# Redesigning a helical minibinder against the Cpl-7 lysozyme C-terminal domain-containing protein

The target is the Cpl-7 lysozyme C-terminal domain-containing protein from Enterococcus, and the sequence shown may be one domain of it. The binder is a 90-residue helical minibinder.

Target sequence: MAKEVINGAWGNGDDRKKKLAAAGYSYDAVQAKVTELLKGSSSSQASTNPFANIVIDSNWDGELNGYLQRYYGTTVDKVISGQIKGDWNAGMTGIQFGTGGSDLVAAIQKDLGLKADRNMGPGTIRSMQAKAGTAVDRKITRPSALAKQIKTNLKTKGKPW

Starting binder sequence: NEEERIRRRLERLRREYERLKRELERLRTARELERAADRSQRAFEEVQDIIDEDPEVAEEAARFGDEMFRLLAAFLRARERAEREERRRQ

The two are predicted to dock like this:
């Protein structure tokens, strides 16, 4: 049934629903199966990088936050919240200072094997810089070699490191 | 020599860290906690300077810096709690 719907044997939209009901099939169940089969067909194609079209600059900003949030699967609000203000984050935008920390920062810390304290301090920045292969000065400046390298890696490899 | 000077700075900062830890247990008002957080942040920033200055102590100083950073975070949380309590009373 689902393959017949994919091939157009049952017509389009409303007509397809009527024909399925007349044959004793649930439209919703058939549609879910069609979606599953299309997903399977898509997955047989070569890998697609969701970051292939991003713009690379040297700014740690809300756009980079959003790319990383999509990569790690955290809420995509383009904000790193709950951070301790200091010289190490003076070059960032898209940052909010406070005490709650950031889900994105915790995900980065877990990926890097660090204690996931949710605050992007100089120790976390050092680990990111080492992993990305940039200069290791434990600061995000403006411009930031780290931000540029992460955006480059996302665009070319689909991952930040 | 330079290495001795840097190790004496680290020892002074470790004593400041221990004093600040004790203050975290005692201080109650938002103003007191803010002042202690400022001290904690300045001490933390000096640890970062030491890491920049001397690769020979960088790993030791980095571990100590992580401890100091966590203490700073604790002060900021305590200040926020005290501020909320004080606003609730007003």
């Amino acid at each position: 049934m689902a393959k017949e719907v994919i091939n157009g044997a049952w017509g389009n939209g409303d007509d397809r629903k009527k024909k399925l009901a007349a044959a004793g099939y649930s439209y919703d169940a058939v549609q879910a199966k069609v979606t599953e089969l299309l997903k399977g067909s898509s997955s047989s194609q070569a890998s697609t990088n969701p970051f292939a079209n991003i713009v690379i600059d040297s700014n740690w900003d809300g756009e980079l936050n959003g790319y990383l949030q999509r990569y790690y699967g955290t809420t995509v609000d383009k904000v790193i919240s709950g951070q301790i203000k200091g010289d190490w984050n003076a070059g960032m935008t898209g940052i909010q200072f406070g005490t709650g920390g950031s889900d994105l920062v915790a995900a980065i810390q877990k990926d890097l094997g660090l204690k996931a304290d949710r605050n992007m301090g100089p120790g976390t920045i050092r680990s990111m810089q080492a992993k990305a292969g940039t200069a290791v000065d434990r600061k995000i400046t403006r411009p930031s070699a780290l931000a540029k390298q992460i955006k480059t890696n996302l665009k070319t490899k689909g991952k930040p490191w | 020599n330079e290495e001795e000077r840097i190790r004496r700075r680290l020892e002074r900062l470790r004593r400041e860290y221990e004093r600040l830890k004790r203050e975290l247990e005692r201080l109650r008002t938002a103003r007191e906690l803010e002042r202690a957080a400022d001290r904690s942040q300045r001490a933390f920033e000096e640890v970062q300077d030491i890491i920049d200055e001397d690769p020979e102590v960088a790993e030791e100083a980095a571990r100590f810096g992580d401890e100091m950073f966590r203490l700073l975070a604790a002060f900021l949380r305590a200040r926020e709690r005290a501020e909320r309590e004080e606003r609730r009373r007003q």

All structures here are computed, and every effect on binding comes from a model's scoring of the predicted interface, not from an experiment.

The site on the target is made mostly of loops. Ile84, Lys85 and Trp88 lie in one stretch, Thr99 to Gly101 in another, then Lys115, Asp117, Asn119 and Gly121, with Arg138 further along the chain. A helix adds Pro122, Gly123 and Arg126. The surface is therefore mixed: greasy at Ile84, Trp88 and Pro122, charged at Lys115, Asp117, Arg126 and Arg138.

The binder meets it with helices 2 and 3. On helix 2, Phe44 lies against Trp88 and Pro122, Gln48 touches Pro122 and hydrogen-bonds with Arg138, and Asp52 forms a salt bridge with Arg138. On helix 3, Phe69 covers Ile84, Trp88, Asn119 and Gly121, Leu72 and Leu76 rest on Ile84, and Glu80 hydrogen-bonds with Thr99.

Each step changes the parent sequence, which is the best design so far. A mutation is carried forward only if the model ranks the result above that parent.

## Step 1: isoleucine in place of Phe69

The mutation puts isoleucine in place of Phe69, in the middle of the binder's helix 3. The variant ranks far worse, so the parent sequence stays as it is. In the parent, Phe69 touches target residues Ile84, Trp88, Asn119 and Gly121 at once. The model finds no settled placement for the variant, so its new contacts cannot be read. A likely reason for the drop is that isoleucine is smaller and has no aromatic ring to spread over this patch.

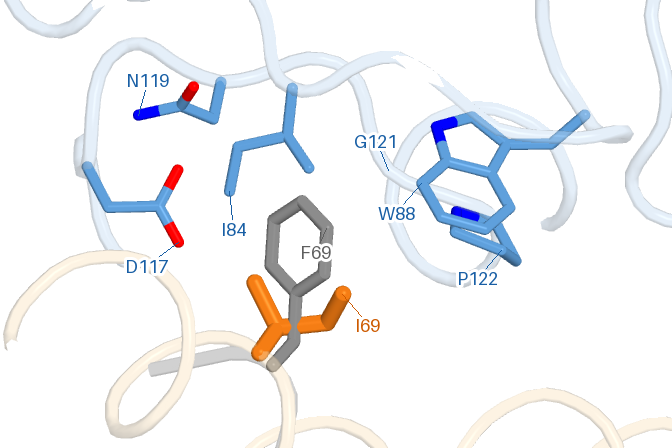
Isoleucine in place of Phe69, laid onto the earlier design's pose, with the old side chain in gray, the new one in orange and target residues Ile84, Trp88, Asp117, Asn119, Gly121 and Pro122 in blue. Here and below, any dashes link polar atoms that lie close in one sampled model; the text goes by what most predictions agree on, which may be fewer bonds.

## Step 2: methionine in place of Phe69 and phenylalanine in place of Leu72

Two mutations on helix 3 come together: methionine replaces Phe69, and phenylalanine replaces Leu72. By the model, this pair is far less likely to bind, and the parent is kept. Phe69 has the broad contacts described above, while Leu72 packs against the target's Ile84. Again no reliable pose emerges, so the new contacts are unknown. The pair shifts the aromatic ring from one position to the other, but the result cannot say which mutation does the harm.

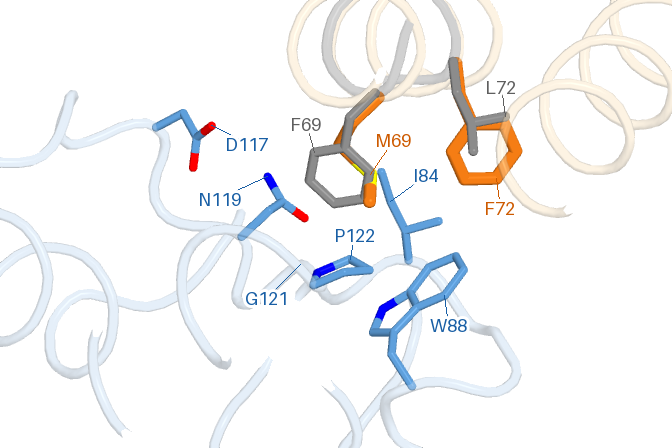
Methionine in place of Phe69 and phenylalanine in place of Leu72, laid onto the earlier design's pose, near target residues Ile84, Trp88, Asp117, Asn119, Gly121 and Pro122.

## Step 3: glutamine in place of Ala73

Glutamine replaces Ala73, one helical turn after Phe69. The predicted effect is positive, and glutamine joins the parent sequence. Alanine makes only slight contact with the target's Ile84. Glutamine packs against Ile84 and Asn119, and its side chain hydrogen-bonds to the backbone of Asp117. Elsewhere, Phe69 now also touches Pro122, and Arg77 hydrogen-bonds to the backbone of Thr99. The gain plausibly comes from a longer, polar side chain that can reach a loop alanine is too short to engage.

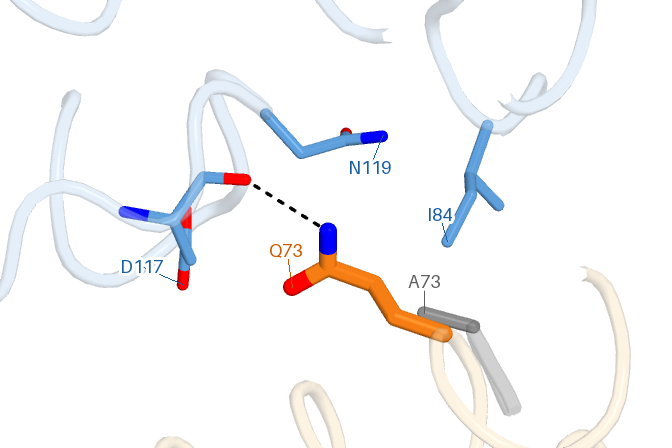
Glutamine in place of Ala73, near target residues Ile84, Asp117 and Asn119.

## Step 4: threonine in place of Leu76

Threonine replaces Leu76, further along helix 3. Predicted affinity is essentially unchanged, and with no gain to keep, the parent retains leucine. Leu76 packs against the target's Ile84, whereas Thr76 packs against Thr99. Several neighboring contacts disappear as well: Phe69 with Pro122, Gln73 with the backbone of Asp117, and Arg77 with the backbone of Thr99. Those losses would suggest a poorer result, so the contacts do not explain why the ranking holds level.

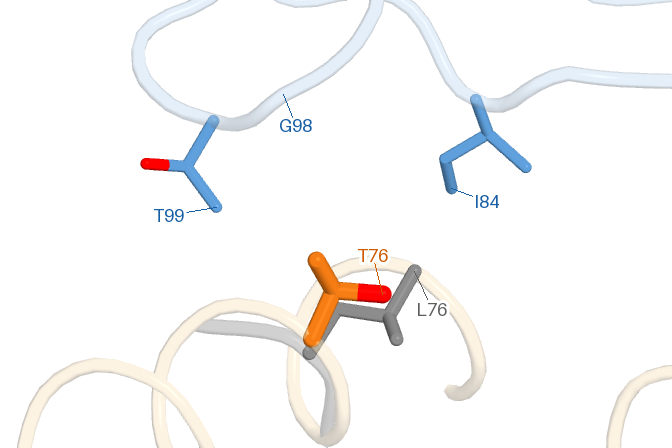
Threonine in place of Leu76, near target residues Ile84, Gly98 and Thr99.

## Step 5: methionine in place of Gln48

On helix 2, methionine replaces Gln48. The model predicts a loss, and glutamine stays. Gln48 does two jobs in the parent: it packs against the target's Pro122, and it hydrogen-bonds with Arg138 through both its side chain and its own backbone. Met48 keeps the packing but neither hydrogen bond. The salt bridge between Asp52 and Arg138 also vanishes, as does the bond from Arg77 to the Thr99 backbone. Methionine's side chain has a similar length but is nonpolar, which probably suits Pro122 and leaves Arg138 poorly served.

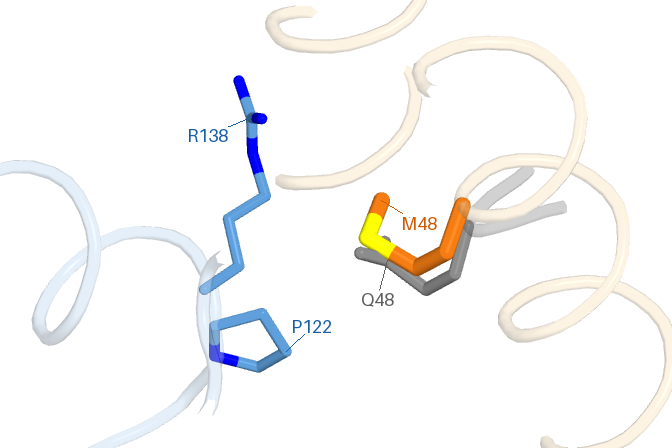
Methionine in place of Gln48, near target residues Pro122 and Arg138.

## Step 6: leucine in place of Ala62

Leucine replaces Ala62, toward the start of helix 3. The variant ranks better than its parent, so the parent sequence now carries Leu62 as well as Gln73. Alanine at this position only grazes the target's Arg126, while leucine packs against it. The likely benefit is size: a larger nonpolar side chain can cover more of arginine's long carbon chain.

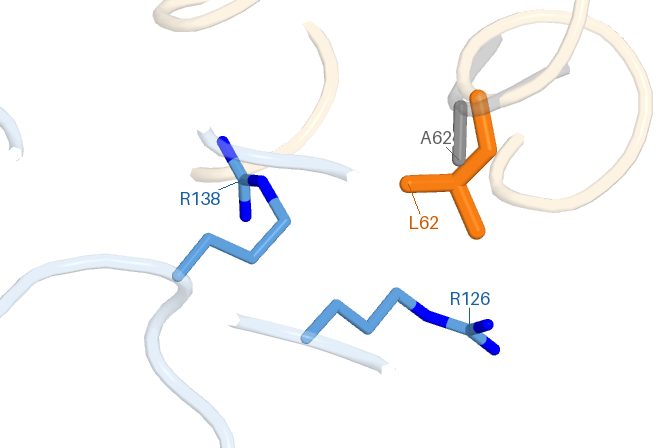
Leucine in place of Ala62, near target residues Arg126 and Arg138.

## Step 7: tryptophan in place of Asp52 and histidine in place of Gln73

This step makes one mutation on each helix: tryptophan replaces Asp52 on helix 2, and histidine replaces Gln73 on helix 3. Predicted affinity is far lower, and neither is kept. Asp52 holds the salt bridge with the target's Arg138, and Gln73 packs on Ile84 and Asn119 while bonding to the Asp117 backbone. The variant's pose is too uncertain to show what replaces these contacts. With both positions altered, the loss cannot be assigned to either.

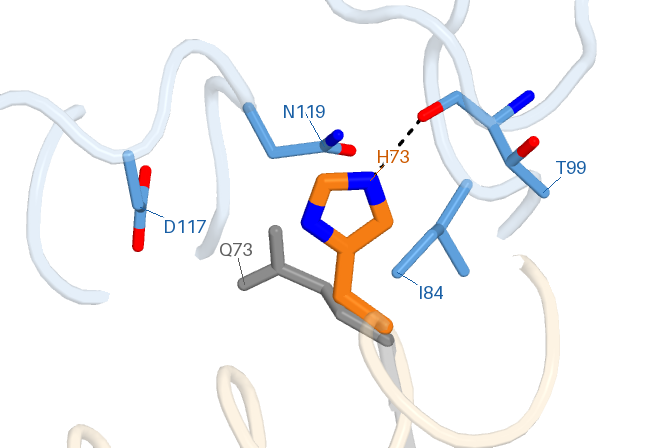
Histidine in place of Gln73, near target residues Ile84, Thr99, Asp117 and Asn119.

## Step 8: methionine in place of Phe44

Methionine replaces Phe44 on helix 2. The result is a large predicted loss, and phenylalanine stays. Phe44 packs against both Trp88 and Pro122 of the target; Met44 retains only Trp88. On helix 3, the Gln73 bond to the Asp117 backbone and the packing of Arg77 on Thr99 are gone, and the binder's Glu45 now sits near the target's Asp87, a pairing of like charges. Losing the flat aromatic ring is a reasonable explanation for the weaker hold on this greasy patch.

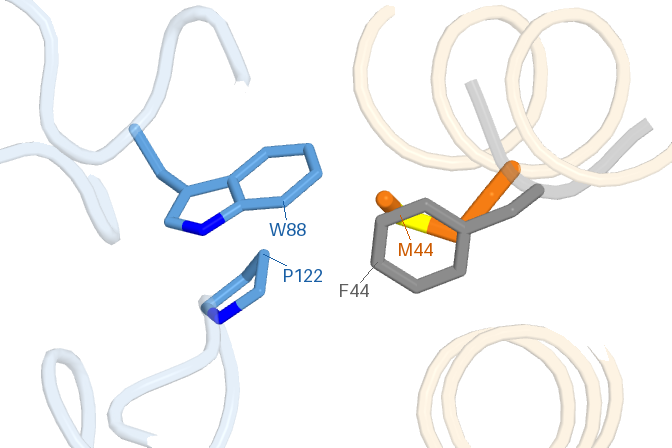
Methionine in place of Phe44, near target residues Trp88 and Pro122.

## Step 9: tryptophan in place of Asp52

Here tryptophan replaces Asp52 with Gln73 left intact. The variant ranks far worse, and the parent is unchanged. Tryptophan alone is therefore enough for a large predicted drop, although this does not reveal what histidine at position 73 would do by itself. No dependable pose is available to show new contacts. Tryptophan is neutral, so it cannot replace aspartate's salt bridge with the target's Arg138, which probably accounts for at least part of the loss.

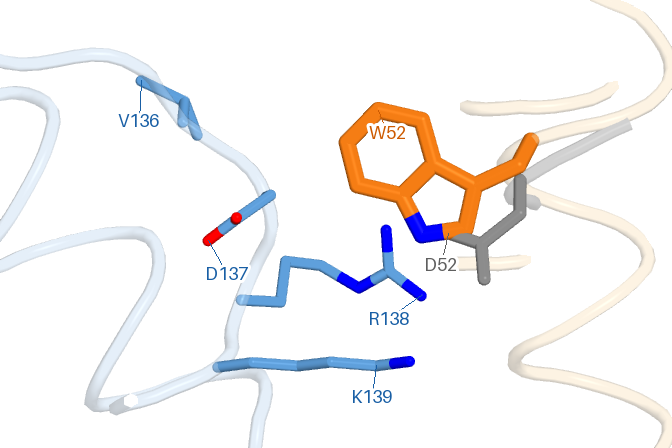
Tryptophan in place of Asp52, laid onto the earlier design's pose, near target residues Val136, Asp137, Arg138 and Lys139.

## Step 10: methionine in place of Phe44 and lysine in place of Arg77

Methionine returns at Phe44, now with lysine in place of Arg77 on helix 3. The model considers this pair far less likely to bind, and both parent residues remain. Arg77 packs on the target's Thr99 and hydrogen-bonds to its backbone. The variant has no well-defined pose, so whether lysine keeps any of this is unknown. Methionine at position 44 already brings a large loss by itself, which leaves lysine's own effect unresolved.

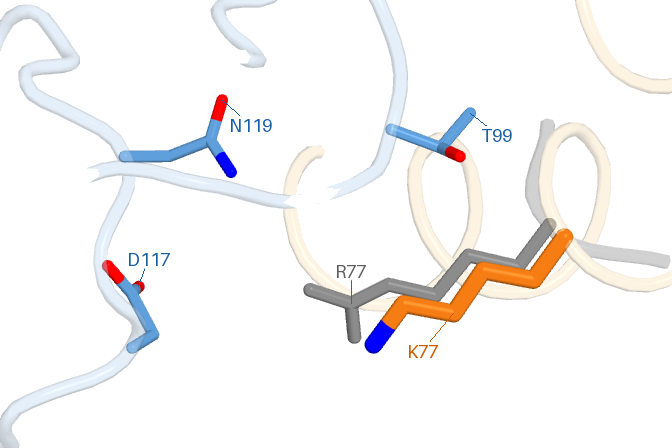
Lysine in place of Arg77, laid onto the earlier design's pose, near target residues Thr99, Asp117 and Asn119.

## Step 11: methionine in place of Gln48 and glycine in place of Gln73

Methionine replaces Gln48 while glycine replaces Gln73. The predicted effect is negative, and both glutamines stay. Met48 again packs on the target's Pro122 without the hydrogen bonds to Arg138. Gly73, which has no side chain to offer, loses the bond to the Asp117 backbone and the contact with Asn119, leaving only a slight touch on Ile84. Both changes remove contacts, and the step does not separate their shares.

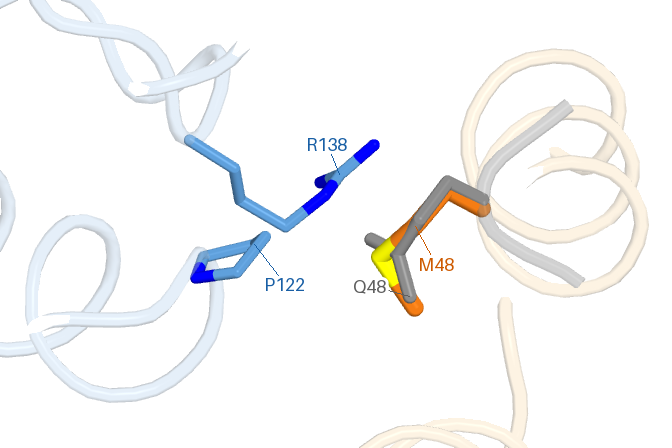
Methionine in place of Gln48, near target residues Pro122 and Arg138.

## Step 12: methionine in place of Gln48

The same methionine is now tested alone, in a parent that carries Leu62. It ranks worse, and glutamine stays. Met48 packs on the target's Pro122 but has lost the hydrogen bonds to Arg138. This time no other contact is lost, so the missing polar link to Arg138 stands out as the likely cause.

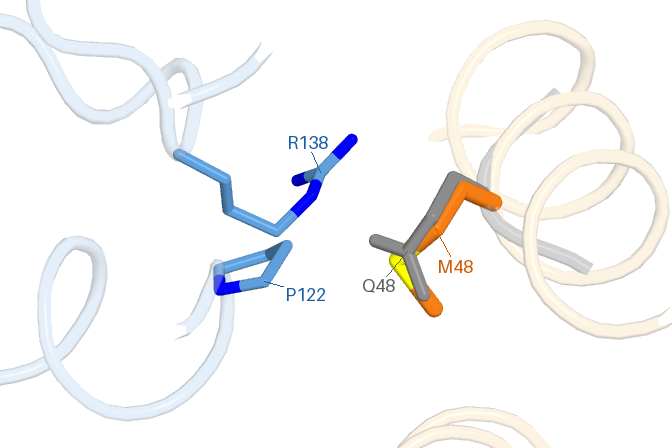
Methionine in place of Gln48, near target residues Pro122 and Arg138.

## Step 13: tyrosine in place of Asp52

Tyrosine replaces Asp52. Predicted affinity falls by a large margin, and aspartate remains. The variant's contacts cannot be read, since the model does not settle on a pose. Tyrosine has a polar hydroxyl group that tryptophan lacks, but it too is bulky and normally uncharged. Like tryptophan, it cannot supply the negative charge that pairs with the target's Arg138, and the outcome is consistent with that loss.

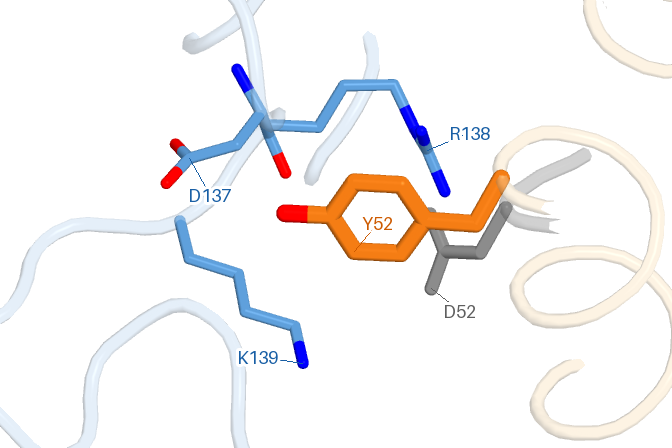
Tyrosine in place of Asp52, laid onto the earlier design's pose, near target residues Asp137, Arg138 and Lys139.

## Step 14: arginine in place of Gln41 and arginine in place of Asp49

Two arginines enter helix 2, one replacing Gln41 and the other Asp49. The pair brings a predicted gain, and both join Gln73 and Leu62 in the parent sequence. Arg41 makes the same kind of bond as Gln41 did, from its side chain to the backbone of the target's Lys85. Position 49 has no lasting contact with the target before or after, and Gln73 no longer packs on Asn119. The contacts do not explain the improvement, nor which arginine matters.

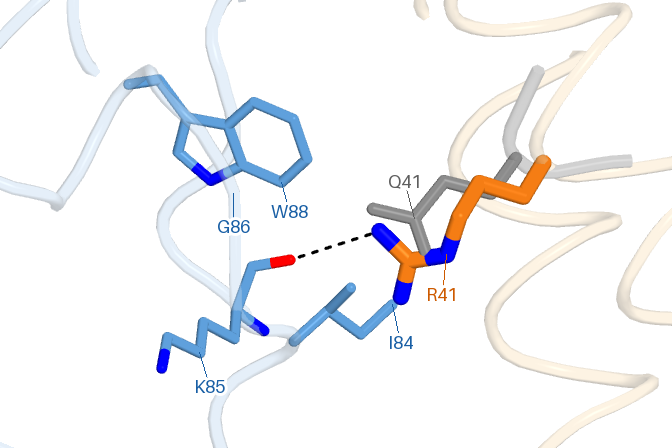
Arginine in place of Gln41, near target residues Ile84, Lys85, Gly86 and Trp88.

## Step 15: leucine in place of Ala37 and methionine in place of Gln48

On helix 2, leucine replaces Ala37 and methionine replaces Gln48. The variant is less likely to bind, by the model, and neither mutation is adopted. Position 37 has no stable target contact with either residue. Met48 keeps Pro122 but loses the side-chain hydrogen bond to Arg138. Gln73 regains Asn119, while Arg77 loses its bond to the Thr99 backbone. The result agrees with methionine's earlier losses at position 48, though leucine's contribution is not isolated.

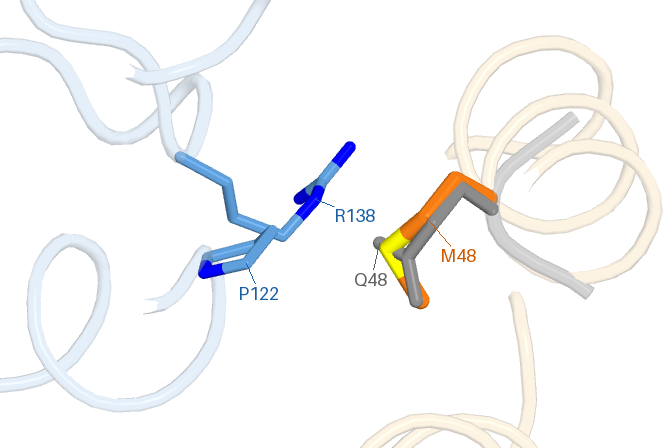
Methionine in place of Gln48, near target residues Pro122 and Arg138.

## Step 16: arginine in place of Glu59 and tyrosine in place of Arg70

Arginine replaces Glu59 and tyrosine replaces Arg70, both on helix 3. The pair ranks about level with the parent, which therefore stays. Glu59 has only a faint contact with the target's Arg126, and Arg59 has none that lasts. Arg70 packs on Lys115 and Asp117 despite sharing Lys115's positive charge. Tyr70 keeps the packing and removes that like-charge pairing. Gln73 shifts from the backbone of Asp117 to its side chain and regains Asn119, but Phe69 loses Pro122. These mixed changes give no clear reason for the even result.

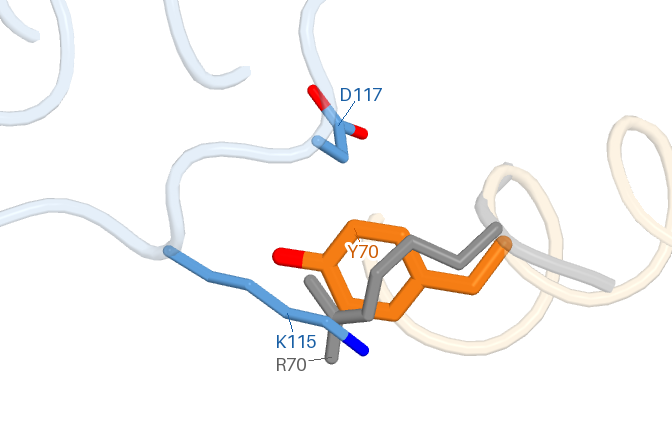
Tyrosine in place of Arg70, near target residues Lys115 and Asp117.

## Step 17: leucine in place of Phe69

Leucine replaces Phe69. The model predicts a loss, so phenylalanine stays. In the current parent, Phe69 touches five target residues: Ile84, Trp88, Asn119, Gly121 and Pro122. Leu69 keeps only Ile84. There is some compensation, as Arg70 forms a salt bridge with Asp117, and Gln73 trades its bond to the Asp117 backbone for one to the Thr99 backbone. The smaller, ringless side chain probably cannot span the same patch.

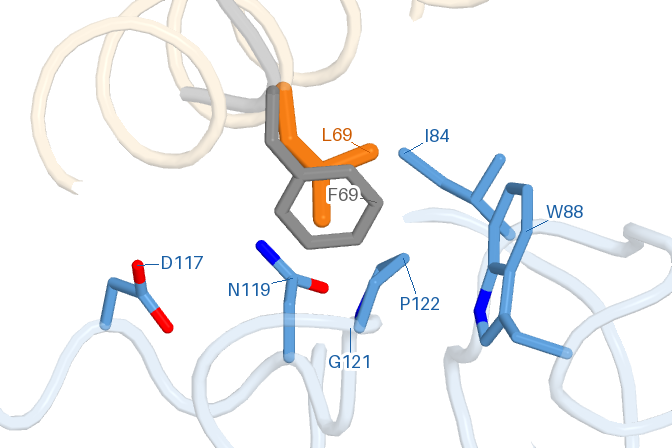
Leucine in place of Phe69, near target residues Ile84, Trp88, Asp117, Asn119, Gly121 and Pro122.

## Step 18: methionine in place of Phe69

Methionine replaces Phe69, this time with Leu72 untouched. It ranks worse than the parent and is not kept. Met69 holds on to the target's Ile84 and Trp88 but gives up Asn119, Gly121 and Pro122. Arg70 again gains a salt bridge with Asp117, and Gln73 loses its bond to that residue's backbone. Methionine is long and flexible, yet it too lacks the ring, which fits the outcomes for isoleucine and leucine here.

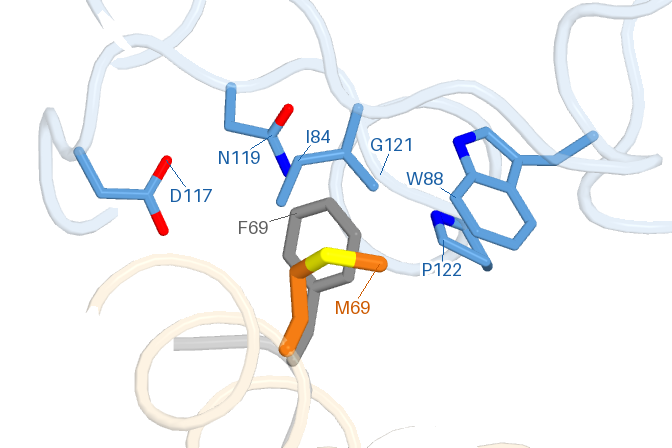
Methionine in place of Phe69, near target residues Ile84, Trp88, Asp117, Asn119, Gly121 and Pro122.

## The resulting design

The best design overall is the parent left by step 14. It carries Arg41, Arg49, Leu62 and Gln73, and it ranks far better than the starting sequence by the model.

Final binder sequence: NEEERIRRRLERLRREYERLKRELERLRTARELERAADRSRRAFEEVQRIIDEDPEVAEEALRFGDEMFRLLQAFLRARERAEREERRRQ

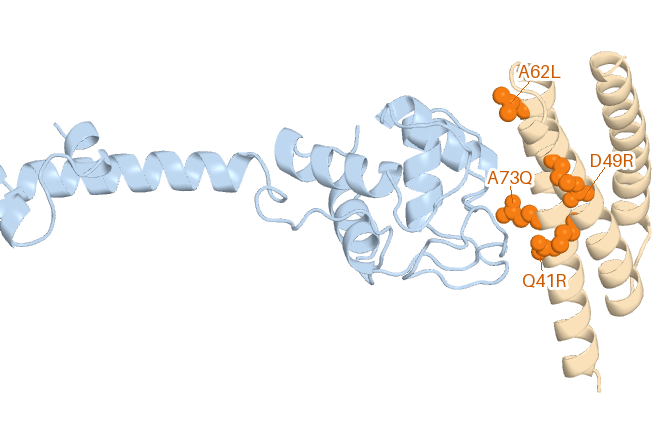
The whole final complex, with the target in pale blue, the binder in pale orange and the side chains that differ from the start as orange spheres.

## What this target wants from a binder

The predictions favor aromatic side chains at binder positions 44 and 69, facing the target's Ile84, Trp88 and Pro122. Methionine at 44 is costly, and isoleucine, leucine and methionine at 69 all rank below phenylalanine. Leu72 also rests on Ile84, but its only replacement came with a change at 69, so its importance is untested. Position 76 appears more tolerant, since threonine does about as well as leucine.

Around the target's Arg138, the predictions favor polar and negatively charged partners. Asp52 supplies a salt bridge, and both large aromatic replacements bring large predicted losses. Gln48 combines packing on Pro122 with hydrogen bonding to Arg138; methionine preserves only the first and ranks worse each time it appears, alone or in company.

Two small residues leave room for improvement on helix 3. Leucine at 62 covers Arg126, and glutamine at 73 reaches the Asp117 loop. Glycine and histidine at 73 appear only in losing pairs, so their own effects remain open. Arg77 and Glu80 serve Thr99 with polar contacts, but neither is tested alone.

The arginines at 41 and 49 are favored as a pair, without a contact-based explanation. Tyrosine at 70, tried alongside arginine at 59, shows no net benefit from removing the like charge near Lys115. Overall, the predictions favor keeping the aromatic rings over the greasy patch, keeping charge and hydrogen bonding at Arg138, and lengthening side chains where a small one leaves the target almost untouched. They advise against trading either aromatic for a flexible or branched aliphatic side chain, or Asp52 for a bulky neutral one.